Substitution series for a nanobody against a CipC-like protein

The target was the CipC-like antibiotic response protein from Mortierellaceae.

Target sequence: MQKEYNMFGFGQDSHDQVYGGKTHKSSWTHEIVAGAAAAEAMKSVESGSTDKHKLTKEVFAGIAGAEADKLFETKGLDTLDREKVKHQAREQASQIYDQNYA

Starting nanobody, numbered sequentially along the chain: EVQLVESGGGLVQPGGSLRLSCAASGFLFGFSIMSWVRQAPGKGLEWIGRIFALGYTDYNPSLKSLVTISRDNSKNTLYLQMNSLRAEDTATYYCATPQFDIDELELSDYWGQGTTVTVSS

Co-folded model of the target and the binder:
Amino acid sequence: MQKEYNMFGFGQDSHDQVYGGKTHKSSWTHEIVAGAAAAEAMKSVESGSTDKHKLTKEVFAGIAGAEADKLFETKGLDTLDREKVKHQAREQASQIYDQNYA
Amino acid sequence: EVQLVESGGGLVQPGGSLRLSCAASGFLFGFSIMSWVRQAPGKGLEWIGRIFALGYTDYNPSLKSLVTISRDNSKNTLYLQMNSLRAEDTATYYCATPQFDIDELELSDYWGQGTTVTVSS
């Protein structure tokens, strides 16, 4: 299996080597976290927790934004920009909506 | 479980071109940043580039004229197009993806097993 082995662990030096960037470029960390929030929105819709008959792009993006908000309220991600993560989650969800639900 | 499987490697002549594929499963590919990394024999890892969920790309400046990264979300597949290949491009090529674990609040890196490209006359 390819999981469980982080090539260099989730340390700043290992992450920089894998992705070629400096960790001071925090904006792409925001996009990774936003992707996870948008993925939770999709899981919610696919599990039937969300009524698909009422699903629009705006509703789906809103669910993704709410998932991002939930991370900040319950998990304490103070080192990241909350509004940036929410914005990115909405954008990623909007793109996926067009591919999967439109 | 996250799985990444690279393919498309092989023997190619100098000046040739090659397209590598990375088949992804076990995660929502359309929401993921994907990266290509290579390791030449006896050398360290070299980052090639990455493609973001929204489709824009970022490349190692020393390689950007030679490579193009693309994705096909409908096939859960990442691509690396390489052109004007040279002997120094001989390496094992890996795709990789950072995934954020919402429960543990941790970023984890997942890697494929790699595909080998040999550039030789």

All structures and binding outcomes were computed predictions, and none was tested experimentally.

The binder substitution L54→H was predicted to make the nanobody bind far less tightly than the starting design, which served as the first reference. In CDR2, L54 had rested against target helix residues E91, Q92 and Q95. The variant could not be placed reliably, but a polar ring may suit the aliphatic stems of these residues less well than leucine.

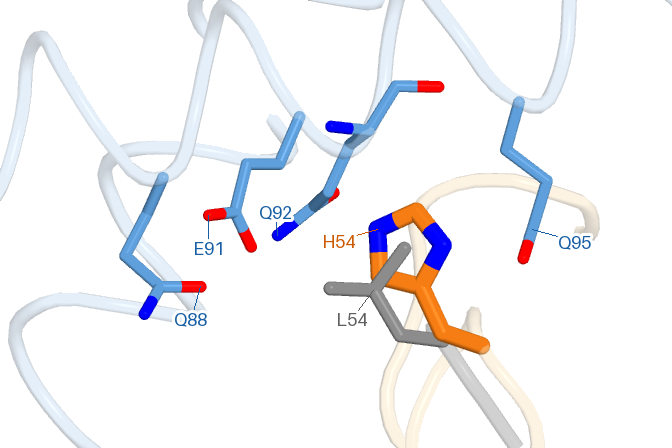
L54→H overlaid on the reference pose beside target Q88, E91, Q92 and Q95, with the old side chain gray, the new one orange and target residues blue. These views use one predicted model apiece and draw its polar contacts as dashes; a bond that most other predictions lack is treated as absent in the text.

For F31→I with L107→I, predicted binding fell sharply. Binder F31 in CDR1 had contacted target G35, A38, A39, M42, Q92 and I96, while binder L107 in CDR3 had met target I32. No dependable pose emerged, and the loss could not be assigned to either substitution.

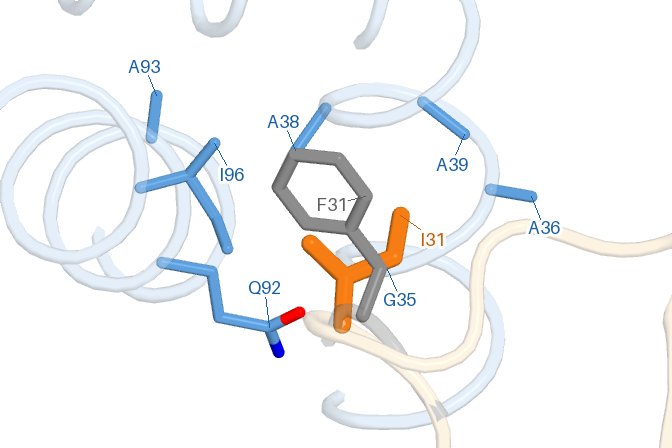
F31→I overlaid on the reference pose near target G35, A38, A39, Q92 and I96.

L107→F alone greatly reduced predicted binding. The contact between leucine and target I32 may leave little room for a rigid ring, although the position of the variant was too uncertain to confirm this.

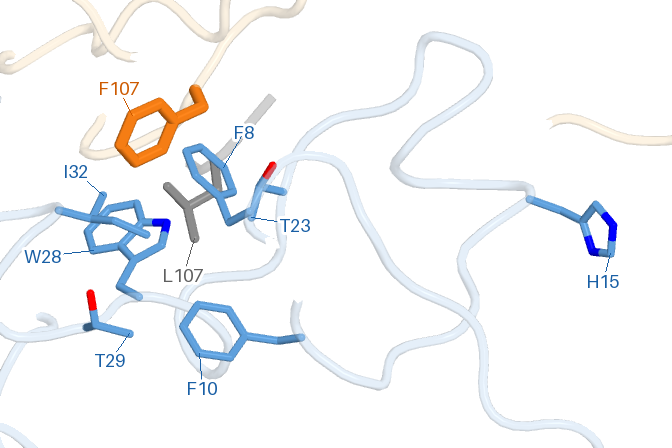
L107→F with target F8, F10, H15, W28 and I32.

Against the reference, the L107→Y variant was predicted to be a much weaker binder. It too lacked a reliable pose. Its resemblance to the phenylalanine result suggested that aromatic bulk near target I32, more than the hydroxyl, was the difficulty.

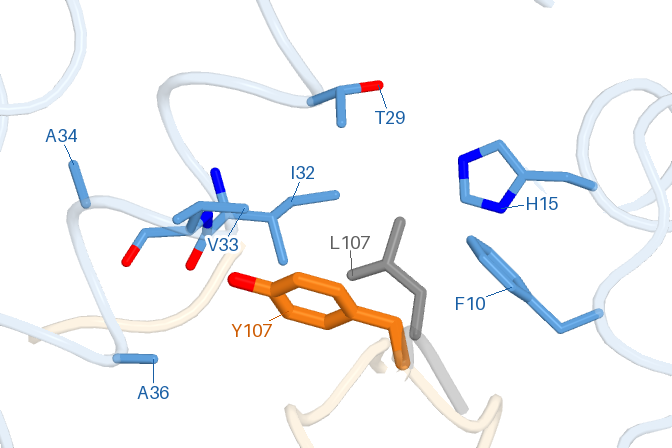
L107→Y overlaid on the reference pose near target F10, H15, T29, I32 and V33.

L54→N was computed to be far worse than the reference, and its contacts could not be established. Asparagine is close to leucine in size but polar, which suggested that nonpolar contact with target E91, Q92 and Q95 mattered.

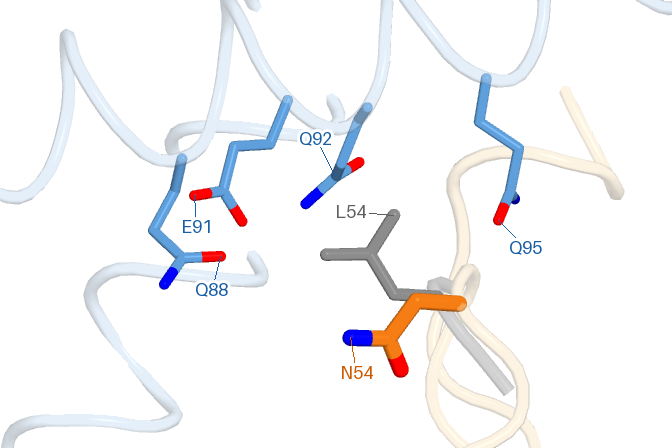
L54→N overlaid on the reference pose near target Q88, E91, Q92 and Q95.

With L54→V, the nanobody was expected to bind less tightly, though the loss was smaller than with histidine or asparagine. The pose was again uncertain. Valine plausibly kept the nonpolar character of leucine while lacking its reach toward the target helix.

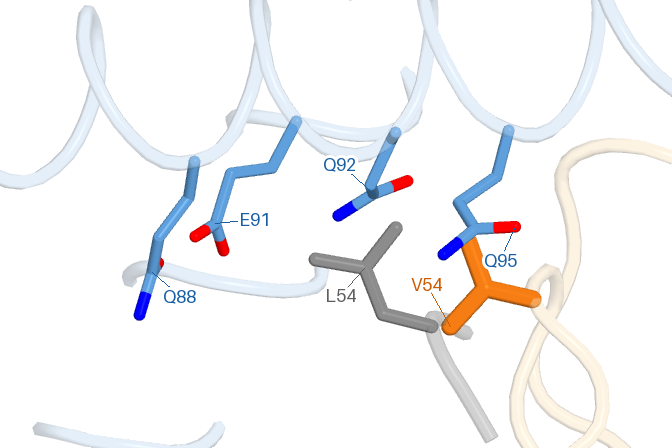
L54→V with target Q88, E91, Q92 and Q95.

Together, G30→D and L107→Y made modelled binding much weaker. Binder G30 in CDR1 had only grazed target Q95 and I96, and the variant gave no trustworthy pose. Because L107→Y had caused a large loss alone, the effect of the aspartate remained unknown.

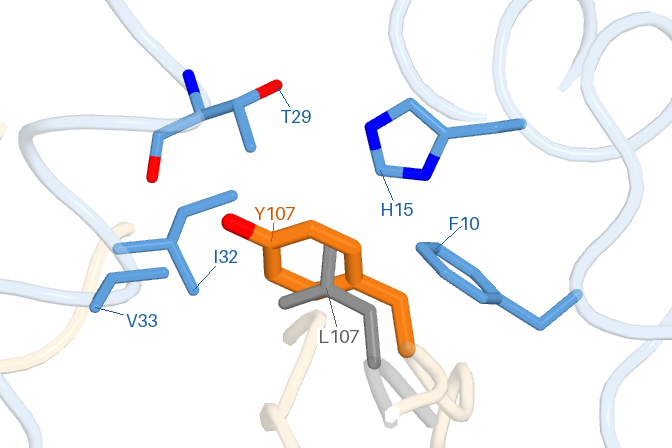
L107→Y from the double variant, overlaid on the reference pose near target F10, H15, T29, I32 and V33.

For F52→S, predicted binding rose, and this variant became the reference. In CDR2, F52 had lain against target W28 and E31, whereas serine only brushed E31. Contacts of binder L28 with target M42 and binder D109 with target Y19 also disappeared. These losses did not explain the gain, although a small polar residue may be easier to accommodate beside the charged target E31.

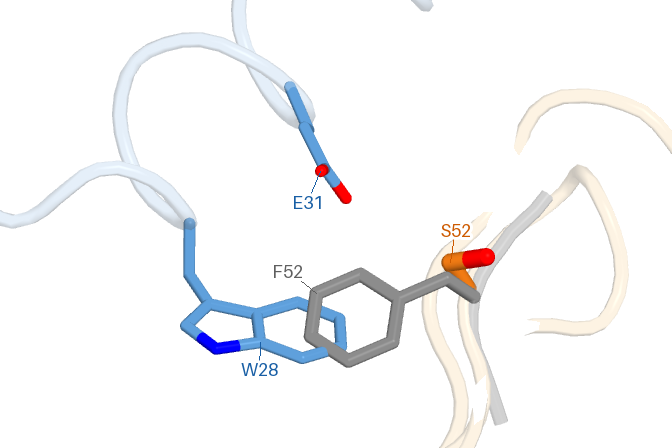
F52→S with target W28 and E31.

I33→V combined with P98→T enhanced predicted binding, and both were carried forward in the new reference. In CDR1, I33 had contacted target W28, E31 and I32, of which valine kept E31 and I32. In CDR3, P98 had contacted target Y19 and I32, of which threonine kept I32. Elsewhere, binder L28 regained target M42, binder D58 formed a hydrogen bond to target H24, and binder F100 reached target L71. The pair may have let the loops settle more favorably, but neither substitution could be credited alone.

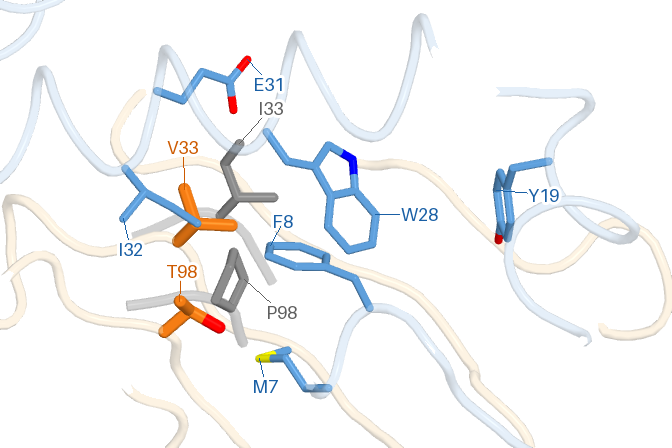
I33→V and P98→T with target Y19, W28, E31 and I32.

The Y59→V variant was predicted to bind about as well as the reference and was not retained. Neither side chain at this CDR2 position made persistent contact with the target, consistent with the neutral result.

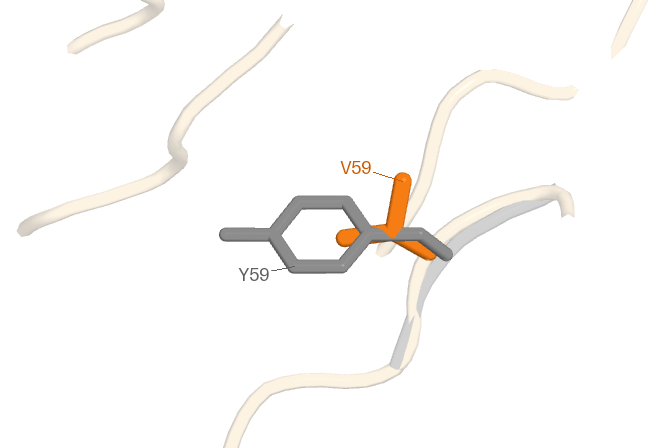
Y59→V with the reference overlaid on the variant pose and no target residue close enough to draw.

F31→I with I102→K was computed to be far worse than the reference. Binder I31 kept target G35, A39 and I96 but lost A38, M42 and Q92. In CDR3, I102 had contacted target E40 and L71, whereas lysine retained only E40. The pose shifted, and binder D58 lost its hydrogen bond to target H24. Both substitutions gave up nonpolar contact, so either could have been responsible, and placing a positive charge near target E40 evidently did not compensate.

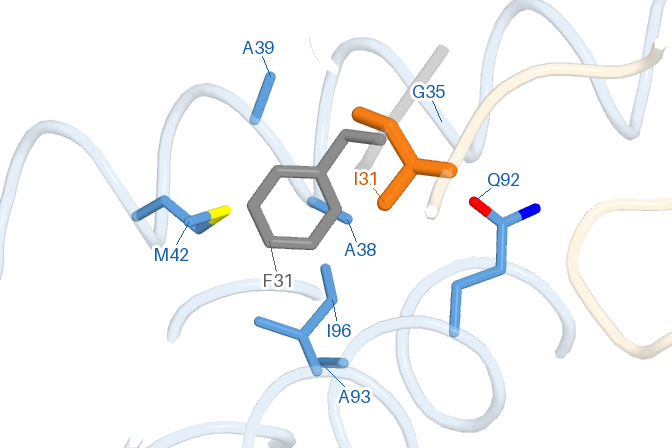
F31→I with target G35, A38, A39, M42, Q92 and I96.

With G30→W, the nanobody was expected to bind less tightly. Glycine had made only glancing contact with target I96, while tryptophan lay against I96, Q99 and N100. The added contacts did not account for the loss. One possibility is that CDR1 depends on the backbone freedom of glycine next to binder F31.

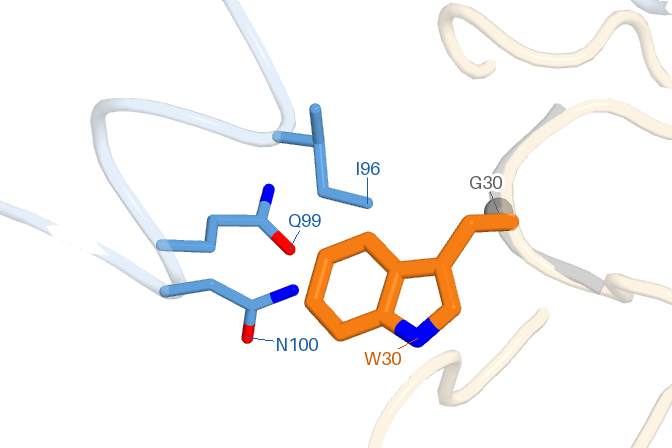
G30→W with target I96, Q99 and N100.

F31→Y made the modelled interaction much weaker. Tyrosine kept target A38, M42 and I96 but lost G35, A39 and Q92. As the pose moved, binder A53 lost its contact with target Q92 and its backbone hydrogen bond to Q95, and the bond from binder D58 to target H24 broke. The small target residues G35, A38 and A39 probably form a close-fitting nonpolar floor that accepts a phenyl ring but not an added hydroxyl.

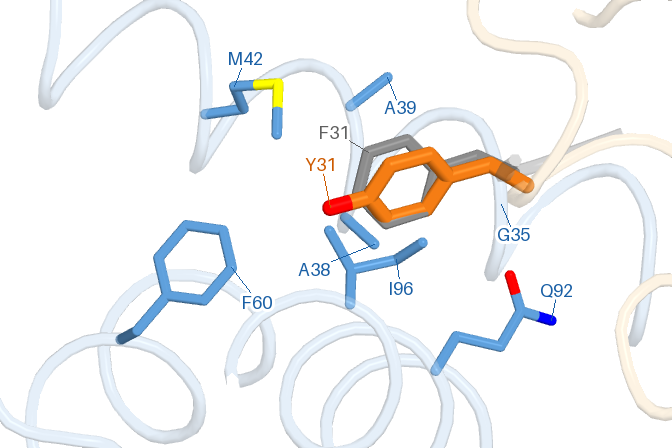
F31→Y with target G35, A38, A39, M42, F60, Q92 and I96.

For D109→E, predicted binding was essentially flat, and the reference was kept. In that reference, D109 of CDR3 had no lasting target contact, and the longer glutamate only skimmed target Q2, K3 and Y5. The pose shifted and binder D58 lost its bond to target H24 at no evident cost, suggesting that this bond contributed little.

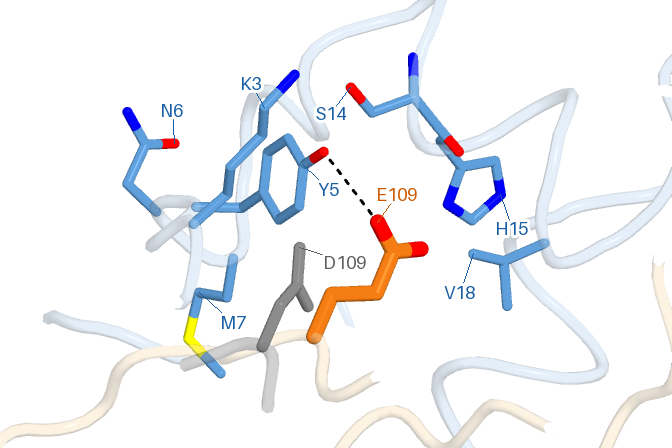
D109→E with target K3, Y5, H15 and V18.

F100→I combined with D109→F strongly reduced predicted binding. In CDR3, F100 had spanned target V33, A36, L71 and L77, whereas isoleucine reached only I32. In the shifted pose, binder F109 met target F8 and F10, binder L105 met target L77, and binder D58 lost its bond to target H24. Removing the ring from its hydrophobic patch was a plausible cause, but neither substitution was tested separately.

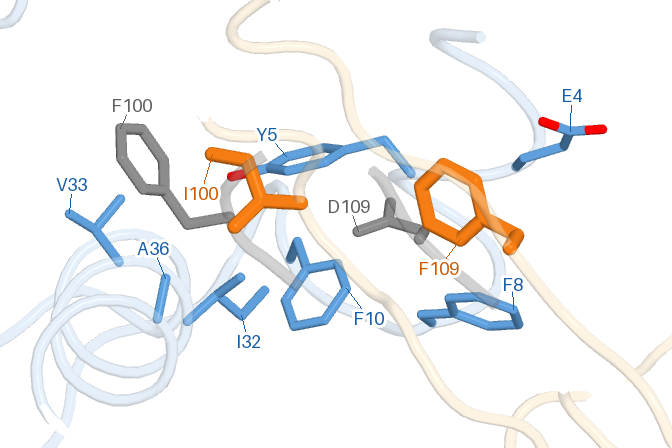
F100→I and D109→F with target F8, F10, I32, V33 and A36.

The T98→M variant was predicted to be about as good a binder as the reference and was not adopted. Methionine preserved the contact with target I32 and added F8. However, the pose changed, separating binder F100 from target L71 and breaking the bond from binder D58 to target H24, so gains and losses may have cancelled.

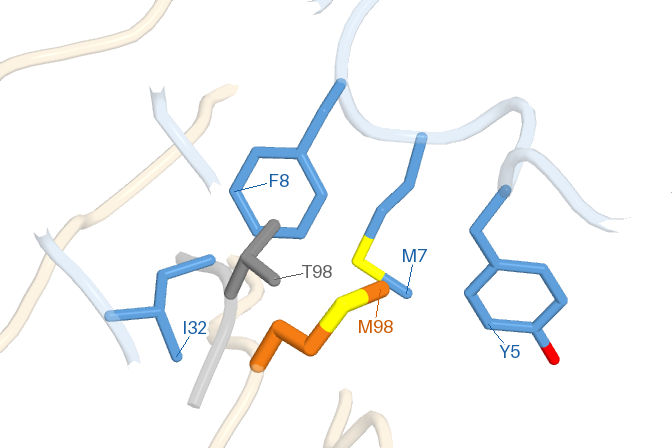
T98→M with target Y5, M7, F8 and I32.

L28→Y was computed to be better than the reference and replaced it. In CDR1, leucine had contacted target A39 and M42. Tyrosine kept both, extended along the helix to K43 and E46, and formed a hydrogen bond with E46. This site seemed to suit a ring that covers nonpolar surface while presenting its hydroxyl to a carboxylate.

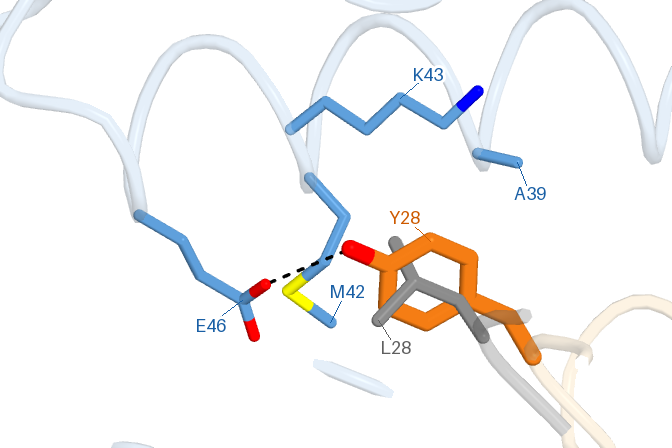
L28→Y with target A39, M42, K43 and E46.

With T98→L, the nanobody was expected to bind about as tightly as before, and the reference stood. In the current reference, binder T98 contacted target I32 and formed a hydrogen bond with Y19. Leucine gave up that bond, kept I32 and added target M7 and F8. The pose shifted, bringing binder W47 against target M7 and G9 and letting binder R50 bond to the backbone of target F8, while binder D109 lost a hydrogen bond to target H15. The exchange appeared to be roughly even.

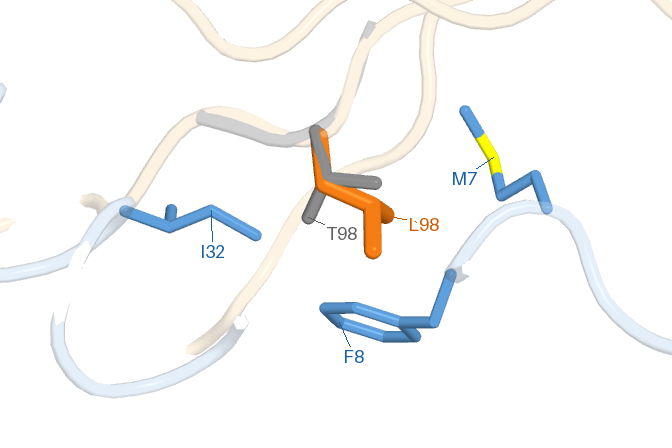
T98→L with the reference overlaid on the variant pose near target M7, F8 and I32.

The best design overall carried L28→Y, I33→V, F52→S and P98→T. It was predicted to bind far better than the starting nanobody, and its interface was modelled with confidence.

Final sequence: EVQLVESGGGLVQPGGSLRLSCAASGFYFGFSVMSWVRQAPGKGLEWIGRISALGYTDYNPSLKSLVTISRDNSKNTLYLQMNSLRAEDTATYYCATTQFDIDELELSDYWGQGTTVTVSS

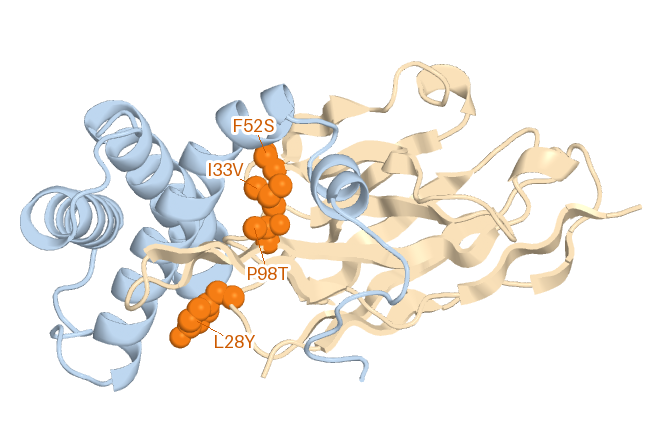
The final complex, with the target pale blue, the binder pale orange and side chains that differ from the start as orange spheres.

Taken together, the predictions favored closely fitted nonpolar side chains against the target helices. These were phenylalanine at binder position 31, over target G35, A38 and A39, and leucine at binder positions 54 and 107, first seen against target Q92 and I32 respectively. Binder F100, against target V33, A36 and L77, and binder I102, against target E40 and L71, also appeared worth keeping, although they were changed only in double variants. Tyrosine was favored at binder position 28, where it could bond to target E46, as were serine at binder position 52 and the pairing of binder V33 with T98.

Valine at binder position 59, methionine or leucine at 98 and glutamate at 109 were tolerated without predicted benefit. The predictions disfavored polar or shorter side chains at binder position 54, aromatic rings at 107, tryptophan at 30 and a hydroxyl on the ring at 31.